The target is a bacterial putative restriction endonuclease domain-containing protein.

Target sequence: MKSESTKKDKYTYKDYLSWTDDGRWQLIEGIAYDMSPSPSVQHQRVLRKLLVRFDLFLEGKQCEVFSAPFDVRLPEGDEKDEDVKTVVQPDILVVCDESKLDKRGCKGPPDLIVEIVSSSSASMDYIKKLNLYERHGVKEYWIVNPENKTAMIYRLNERKEYEAPEIHSDGDVIESKVLEGFFVNLREIFEE

Starting binder sequence: MDREVERAIEEAFESVQELAFELHEHGQYNPESKRAVYEMRQFVLRLYREFLERERRRERRRR

Predicted structure:
């Protein structure tokens, strides 16, 4: 976003599409968040290793995996596309309903989201993202931390609320419930 | 003003996550403590949602 001196309290997807600077942005309920800090080598390695494993597993299956940059629009109701106030770019996402995919990305919640975090990305995103993904019905939400070699896995229960997270450390195996038969060994993911 | 309150809520949420991690690291992340972590998280989330609702009402009145 080029003009920080321009005062506008709330933005829409229409505004988002008009931005021409080099930065990456998210909108959460109309508030713009700057994603410009470049990801580290460590972040990119974990992203690549997870993405490849998802992609290989999903070959020939109904679900498809994508990675940032990739827009996910999360409408709150029946608003027109241009009026949507929430646009996020998860590090990795899996979509099993192809009708959510269009030429601009995904409209509606992915089935699975992975966020790869670091100390520099700050804790500010945790509650915002958890609240957002729970409300919109993201079935699995993975928070992967390469610095301490852990993962937290949130899963929706039958009441559409996230349960207490599963917590996994280096060397543990994570299994997806959304993607039956998919598993990943964290040692392989965090190995440099 | 509102950013300070929002930040405090975010920090409380982070503390609940840190607690869960520490319990796990010490072999104490069992069914009873998982329930406690879940309940703590739910309280923080309710506070956060109430904060967001108040912010929406304030913005509508100012506009």
């Amino acid at each position: 976003m080029k003009s920080e001196s321009t005062k506008k309290d709330k933005y829409t997807y229409k505004d988002y599409l008009s931005w021409t600077d080099d930065g990456r942005w998210q909108l959460i309920e109309g508030i713009a968040y700057d994603m410009s800090p470049s990801p580290s080598v460590q972040h990119q390695r974990v992203l690549r290793k997870l993405l490849v494993r998802f992609d290989l597993f999903l070959e020939g299956k109904q679900c498809e995996v994508f990675s940032a940059p990739f827009d996910v629009r999360l409408p709150e109701g029946d608003e027109k596309d241009e009026d949507v106030k929430t646009v996020v770019q998860p590090d990795i996402l899996v979509v099993c309903d192809e009708s959510k995919l269009d030429k601009r990305g995904c409209k509606g919640p992915p089935d699975l989201i992975v966020e790869i975090v670091s100390s520099s990305s700050a804790s500010m995103d945790y509650i915002k993202k958890l609240n957002l993904y729970e409300r919109h019905g993201v079935k699995e939400y993975w928070i992967v931390n390469p610095e301490n070699k852990t993962a937290m896995i949130y899963r929706l229960n039958e009441r559409k609320e996230y349960e207490a997270p599963e917590i996994h450390s280096d060397g543990d195996v994570i299994e997806s419930k959304v993607l039956e038969g998919f598993f990943v060994n964290l040692r392989e993911i965090f190995e440099e | 003003m509102d950013r300070e309150v929002e930040r405090a809520i975010e920090e409380a949420f982070e503390s609940v996550q840190e607690l869960a991690f520490e319990l796990h690291e010490h072999g104490q992340y069992n069914p009873e403590s998982k329930r406690a972590v879940y309940e703590m998280r739910q309280f923080v989330l309710r506070l956060y949602r109430e904060f967001l609702e108040r912010e929406r009402r304030r913005e509508r009145r100012r506009r």

All structures and outcomes here come from comparing computed models of the complex, and none is measured.

Problem 1. What does F13H, in the binder's first helix, do to the starting sequence?

Solution. Predicted affinity decreases. F13 rests against target Y126, I127 and L130. Histidine keeps the first two but loses L130, and binder Q17 loses its hydrogen bond to target Y154. A smaller, more polar ring probably covers this hydrophobic patch less well. The starting design remains the parent sequence, on which the next mutation is made.

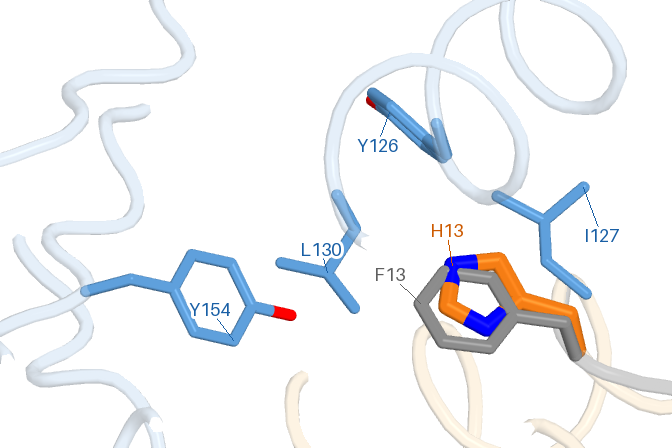
F13H is shown with the old side chain in gray, the new one in orange, and target Y126, I127, L130 and Y154 in blue. Throughout, dashed lines are the polar contacts of just the one model drawn; the text goes by what most predictions agree on, which may be fewer bonds.

Problem 2. How does F21I, farther along the same helix, fare?

Solution. It is predicted to be tolerated, with about the same result as the parent sequence. F21 touches target T150, whereas isoleucine touches M152. Elsewhere, binder K34 gains contact with target A164, while binder Y38 loses its hydrogen bond to target E161 and binder R41 its packing against target Y162. These changes may roughly cancel. F21 is kept.

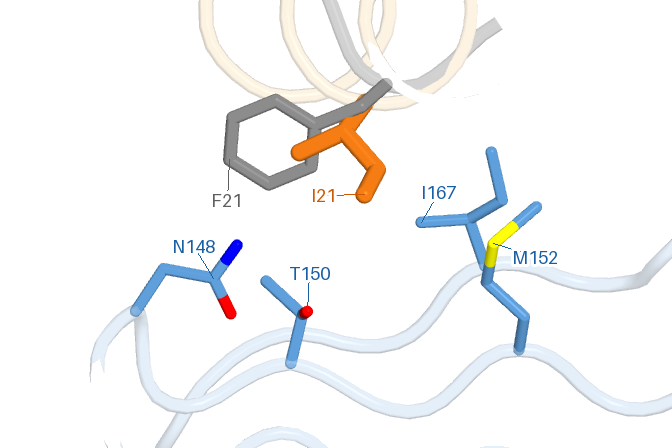
F21I is shown with target N148, T150, M152 and I167.

Problem 3. H24M replaces a ring with a flexible chain late in the binder's first helix. What follows?

Solution. The variant is a far poorer predicted binder. H24 lies against target I167 and hydrogen-bonds to its backbone. With methionine, the model cannot place the binder reliably. Methionine offers a nonpolar surface but no equivalent hydrogen bond, which may explain the result.

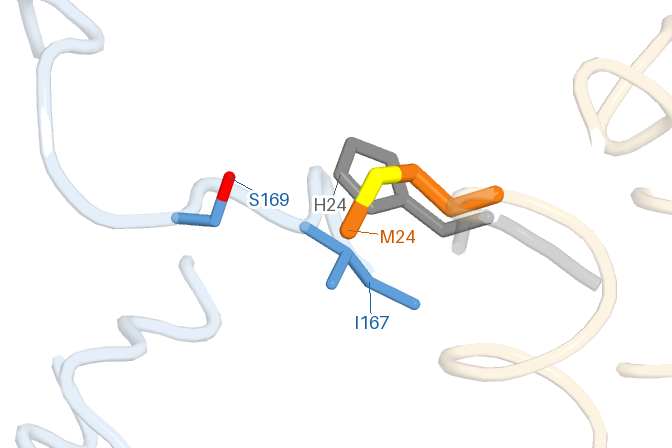
H24M is shown with target I167 and S169.

Problem 4. What about H24F, which puts a different ring at that position?

Solution. This mutation is predicted to be severely damaging, and no dependable binding arrangement emerges. Phenylalanine is flat like histidine but lacks its ring nitrogens. Both trials at this position suggest that nonpolar bulk cannot replace the bond to the backbone of target I167.

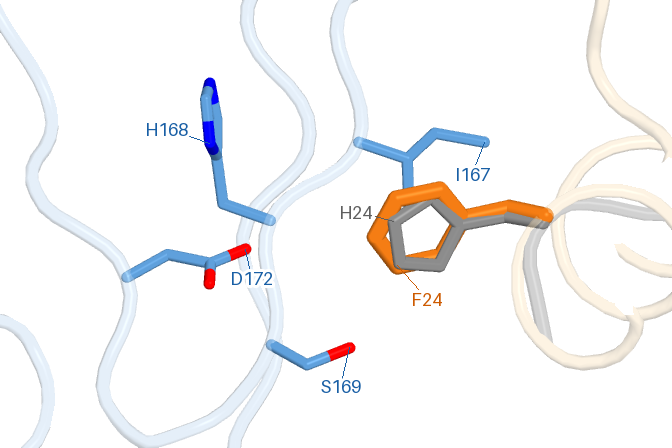
H24F is laid onto the parent's pose beside target I167, H168, S169 and D172.

Problem 5. E10V removes a charge from the binder's first helix. How does predicted affinity respond?

Solution. Predicted affinity increases. E10 forms a salt bridge with target K128 and touches M124 and I127. Valine gives up the bridge and sits against target S123 and M124. Binder K34, Y38 and Q42 gain contacts with target A164, Y162 and E161, respectively, while binder Y48 leaves target K128. A compact nonpolar group may be easier to bury here than a charge, though the distant adjustments could also contribute. E10V joins the parent sequence.

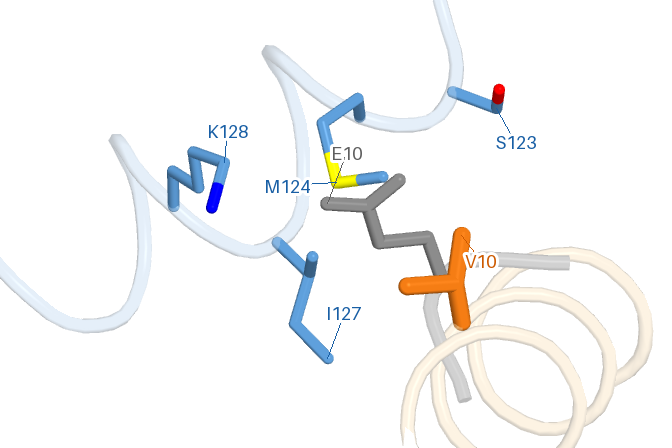
E10V is shown with target S123, M124, I127 and K128.

Problem 6. What is the effect of R49M in the binder's second helix?

Solution. By the model, the variant is much less likely to bind. R49 lies against target N131, hydrogen-bonds to it and forms a salt bridge with target E134. Methionine is long but uncharged, and the binder's placement becomes uncertain, suggesting that arginine's charged tip matters.

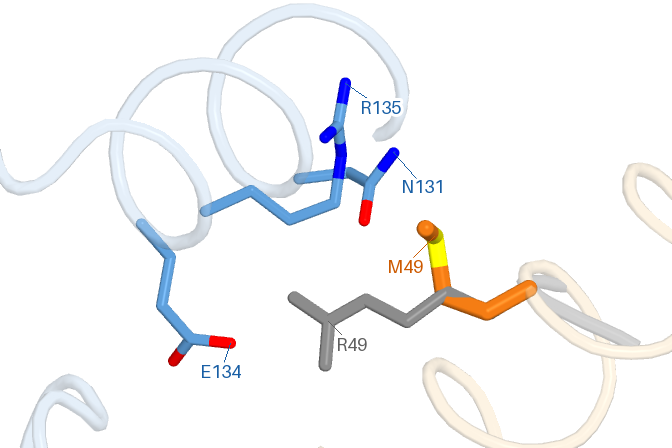
R49M is overlaid on the parent's pose with target N131, E134 and R135.

Problem 7. How does R49E, a charge reversal at the same site, compare with the parent sequence?

Solution. Predicted affinity decreases sharply. Glutamate still hydrogen-bonds to target N131, but the bridge to target E134 disappears, as does one between binder E59 and target K10. Both replacements of R49 remove the positive partner of target E134, the likeliest shared cause.

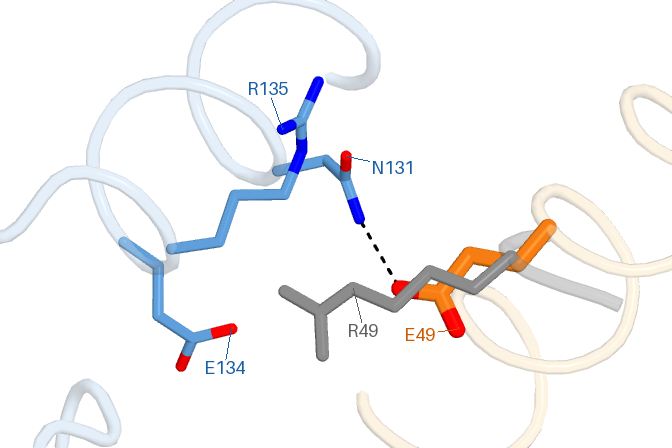
R49E is shown with target N131, E134 and R135.

Problem 8. Y38I puts a branched aliphatic side chain in the binder's second helix. What happens?

Solution. The result is a much poorer predicted binder. Y38 spreads across target loop residues Y162, E163 and A164 and hydrogen-bonds to E161. The isoleucine variant has no well-defined position on the target, plausibly because it has neither the broad ring nor the hydroxyl.

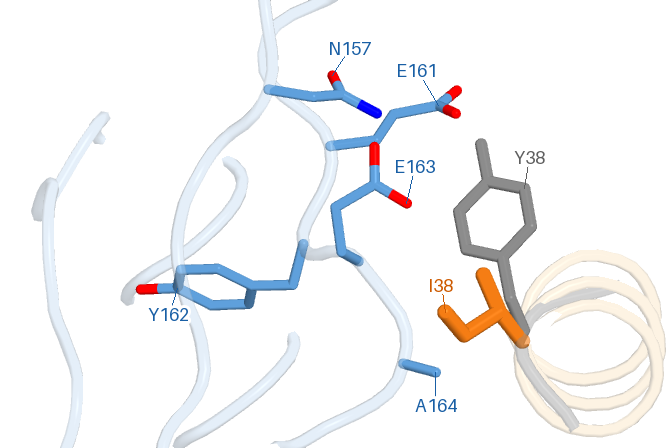
Y38I is laid onto the parent's pose near target N157, E161, Y162, E163 and A164.

Problem 9. What does R56I do, toward the end of the binder's second helix?

Solution. It is predicted to be highly damaging. R56 forms a salt bridge with target E29, which isoleucine cannot make, and the modelled complex becomes unreliable. This charge pair may help secure the far end of the helix.

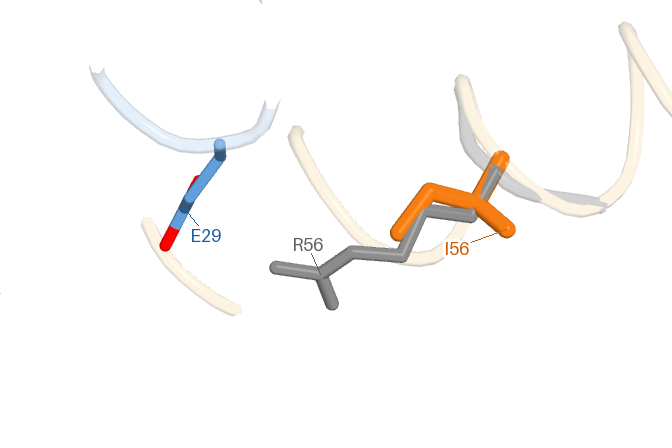
R56I is shown with target E29.

Problem 10. Y38W enlarges the aromatic ring at binder position 38. How does it fare?

Solution. Predicted affinity decreases greatly. Tryptophan still touches target E163 and A164 and adds a hydrogen bond to the backbone of Y162, but it loses the packing against Y162 and the bond to E161. Binder Q42 also loses contact with target E161. Taken with Y38I, this suggests that the loop suits tyrosine's particular shape and hydroxyl.

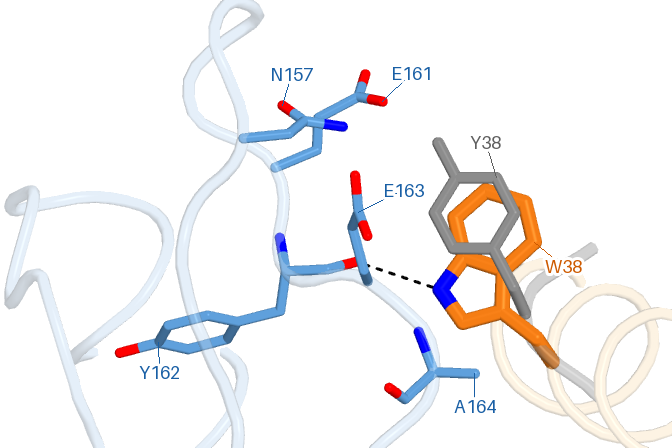
Y38W is shown with target N157, E161, Y162, E163 and A164.

Problem 11. What follows from K34F, early in the binder's second helix?

Solution. The model makes this variant far less likely to bind. K34 touches only target A164, yet phenylalanine leaves the binder without a trustworthy placement. That modest contact does not explain so large an effect.

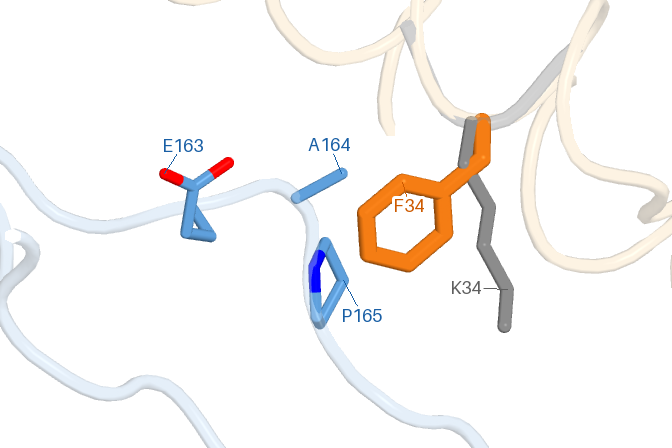
K34F is shown with target E163, A164 and P165.

Problem 12. F13I exchanges an aromatic side chain for an aliphatic one in the binder's first helix. What is the outcome?

Solution. The variant is a poorer predicted binder. Isoleucine keeps target I127 but loses Y126 and L130. Among other shifts, binder L45 loses target L130 and binder Y48 loses target I127, although binder Q42 gains a hydrogen bond to target E134. As with histidine, incomplete coverage of the hydrophobic patch is a likely cause.

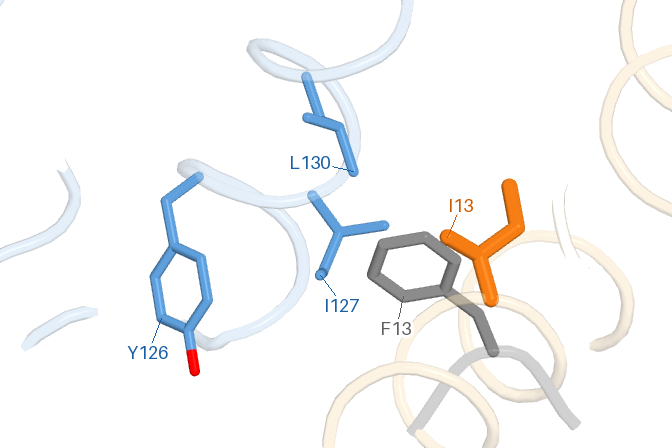
F13I is shown with target Y126, I127 and L130.

Problem 13. How does the binder respond to Q42L in its second helix?

Solution. Predicted affinity decreases steeply. Q42 lies against target E161, and with leucine the model finds no convincing complex. A polar amide probably suits the acidic surroundings of target E161 and E134 better than a hydrocarbon does.

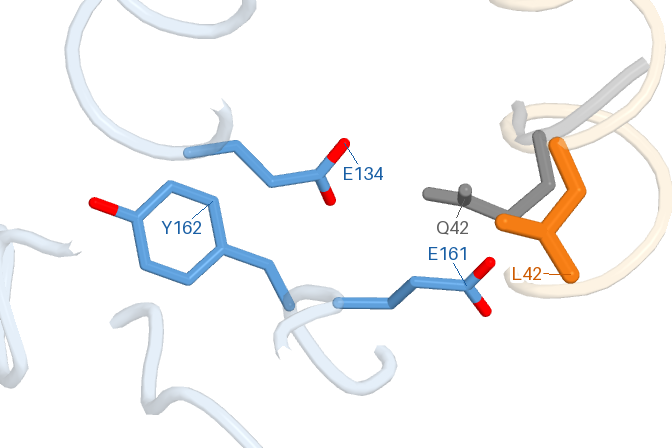
Q42L is overlaid on the parent's pose with target E134, E161 and Y162.

Problem 14. What does L45P do in the middle of that helix?

Solution. The mutation is predicted to be very damaging. L45 nestles against target L130 and N131, whereas the proline variant cannot be positioned with any certainty. Proline lacks the backbone NH that a helix uses for hydrogen bonding, so it may distort the helix as well as remove leucine's packing.

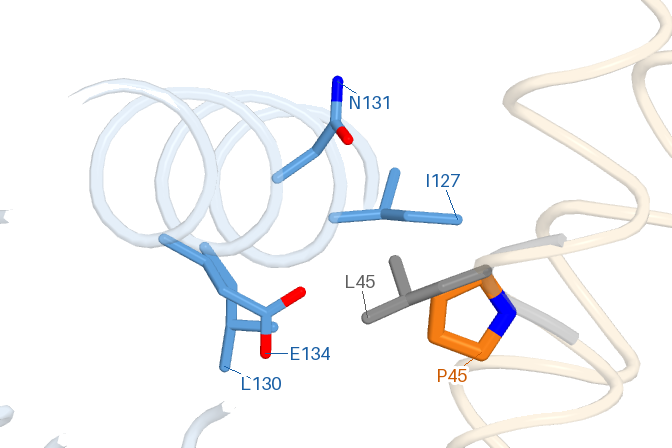
L45P is laid onto the parent's pose beside target I127, L130, N131 and E134.

Problem 15. F13Y adds a hydroxyl to the ring at binder position 13. What is its effect?

Solution. Binding becomes much less likely, by the model. Where F13 covers target Y126, I127 and L130, tyrosine yields no reliable arrangement to inspect. Its hydroxyl may crowd the patch or be buried without a partner. All three replacements are consistent with a site suited to a nonpolar ring of phenylalanine's size.

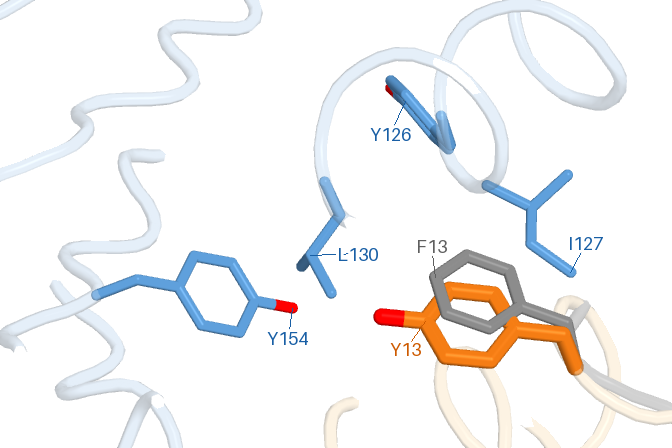
F13Y is overlaid on the parent's pose with target Y126, I127, L130 and Y154.

Problem 16. R41Q puts a shorter, neutral side chain in the binder's second helix. How does it fare?

Solution. It is predicted to be advantageous. R41 touches target L130, Y154 and Y162 and hydrogen-bonds to the backbone of Y162 and E163. Glutamine keeps those backbone bonds and the L130 contact, but gives up the other packing. Binder Q42 gains hydrogen bonds to target E134 and the Y162 backbone, and binder V37 replaces K34 against target A164. The smaller amide may let the helix settle more snugly against the loop. R41Q joins E10V in the parent sequence.

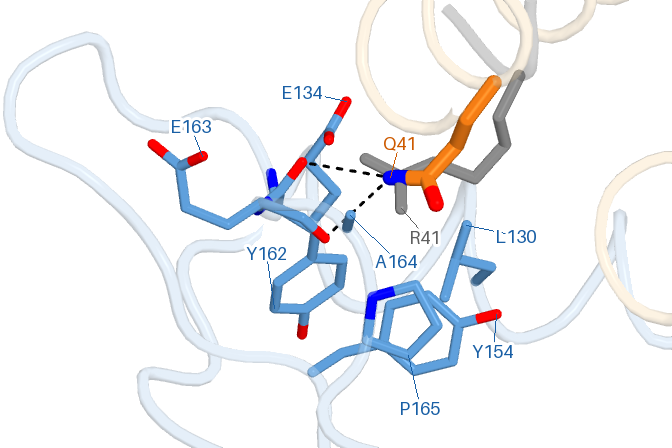
R41Q is shown with target L130, E134, Y154, Y162, E163, A164 and P165.

Problem 17. What happens with Y29M, in the loop between the binder's helices?

Solution. This variant is a far poorer predicted binder. Y29 hydrogen-bonds to the backbone of target P165 and leans on I167, while methionine makes no consistent contact. Binder F21 also loses target I167, and binder Q41 loses target L130 and its bond to the Y162 backbone. Tyrosine therefore seems to steady the interface beyond its own contacts, and Y29 stays.

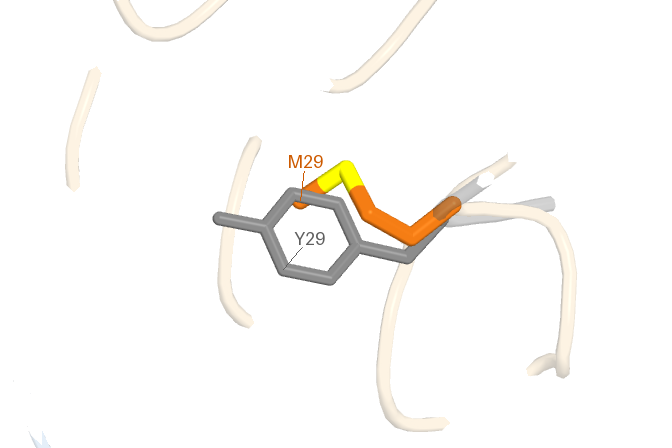
Y29M is shown with the old binder laid onto the new pose and no target residue close enough to draw.

The best design is E10V+R41Q, a far better predicted binder than the starting sequence.

Final binder sequence: MDREVERAIVEAFESVQELAFELHEHGQYNPESKRAVYEMQQFVLRLYREFLERERRRERRRR

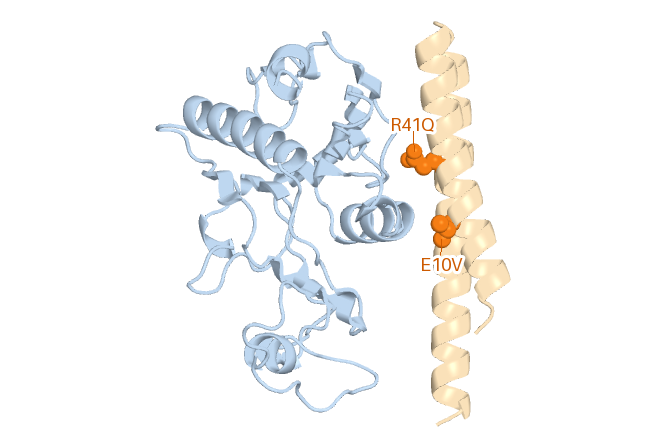
The final complex is shown with the target in pale blue, the binder in pale orange and the side chains of E10V+R41Q as orange spheres.

The predictions favor a binder that covers the target's hydrophobic patch at Y126, I127 and L130, using phenylalanine at binder position 13 and leucine at 45. Nearby, at binder position 10, valine is preferred to glutamate despite the lost salt bridge.

Along target E161 to I167, they favor side chains that both pack and hydrogen-bond, often to the backbone: histidine at binder position 24, tyrosine at 29 and 38, and glutamine at 41 and 42. They also favor arginine at binder positions 49 and 56, opposite target E134 and E29. Binder position 21 accepts either phenylalanine or isoleucine.

By these predictions, the changes to avoid in the binder are nonpolar replacements for those hydrogen-bonding or positively charged residues, an acid at 49, tryptophan at 38, phenylalanine at 34, proline at 45, and a smaller or more polar side chain at 13.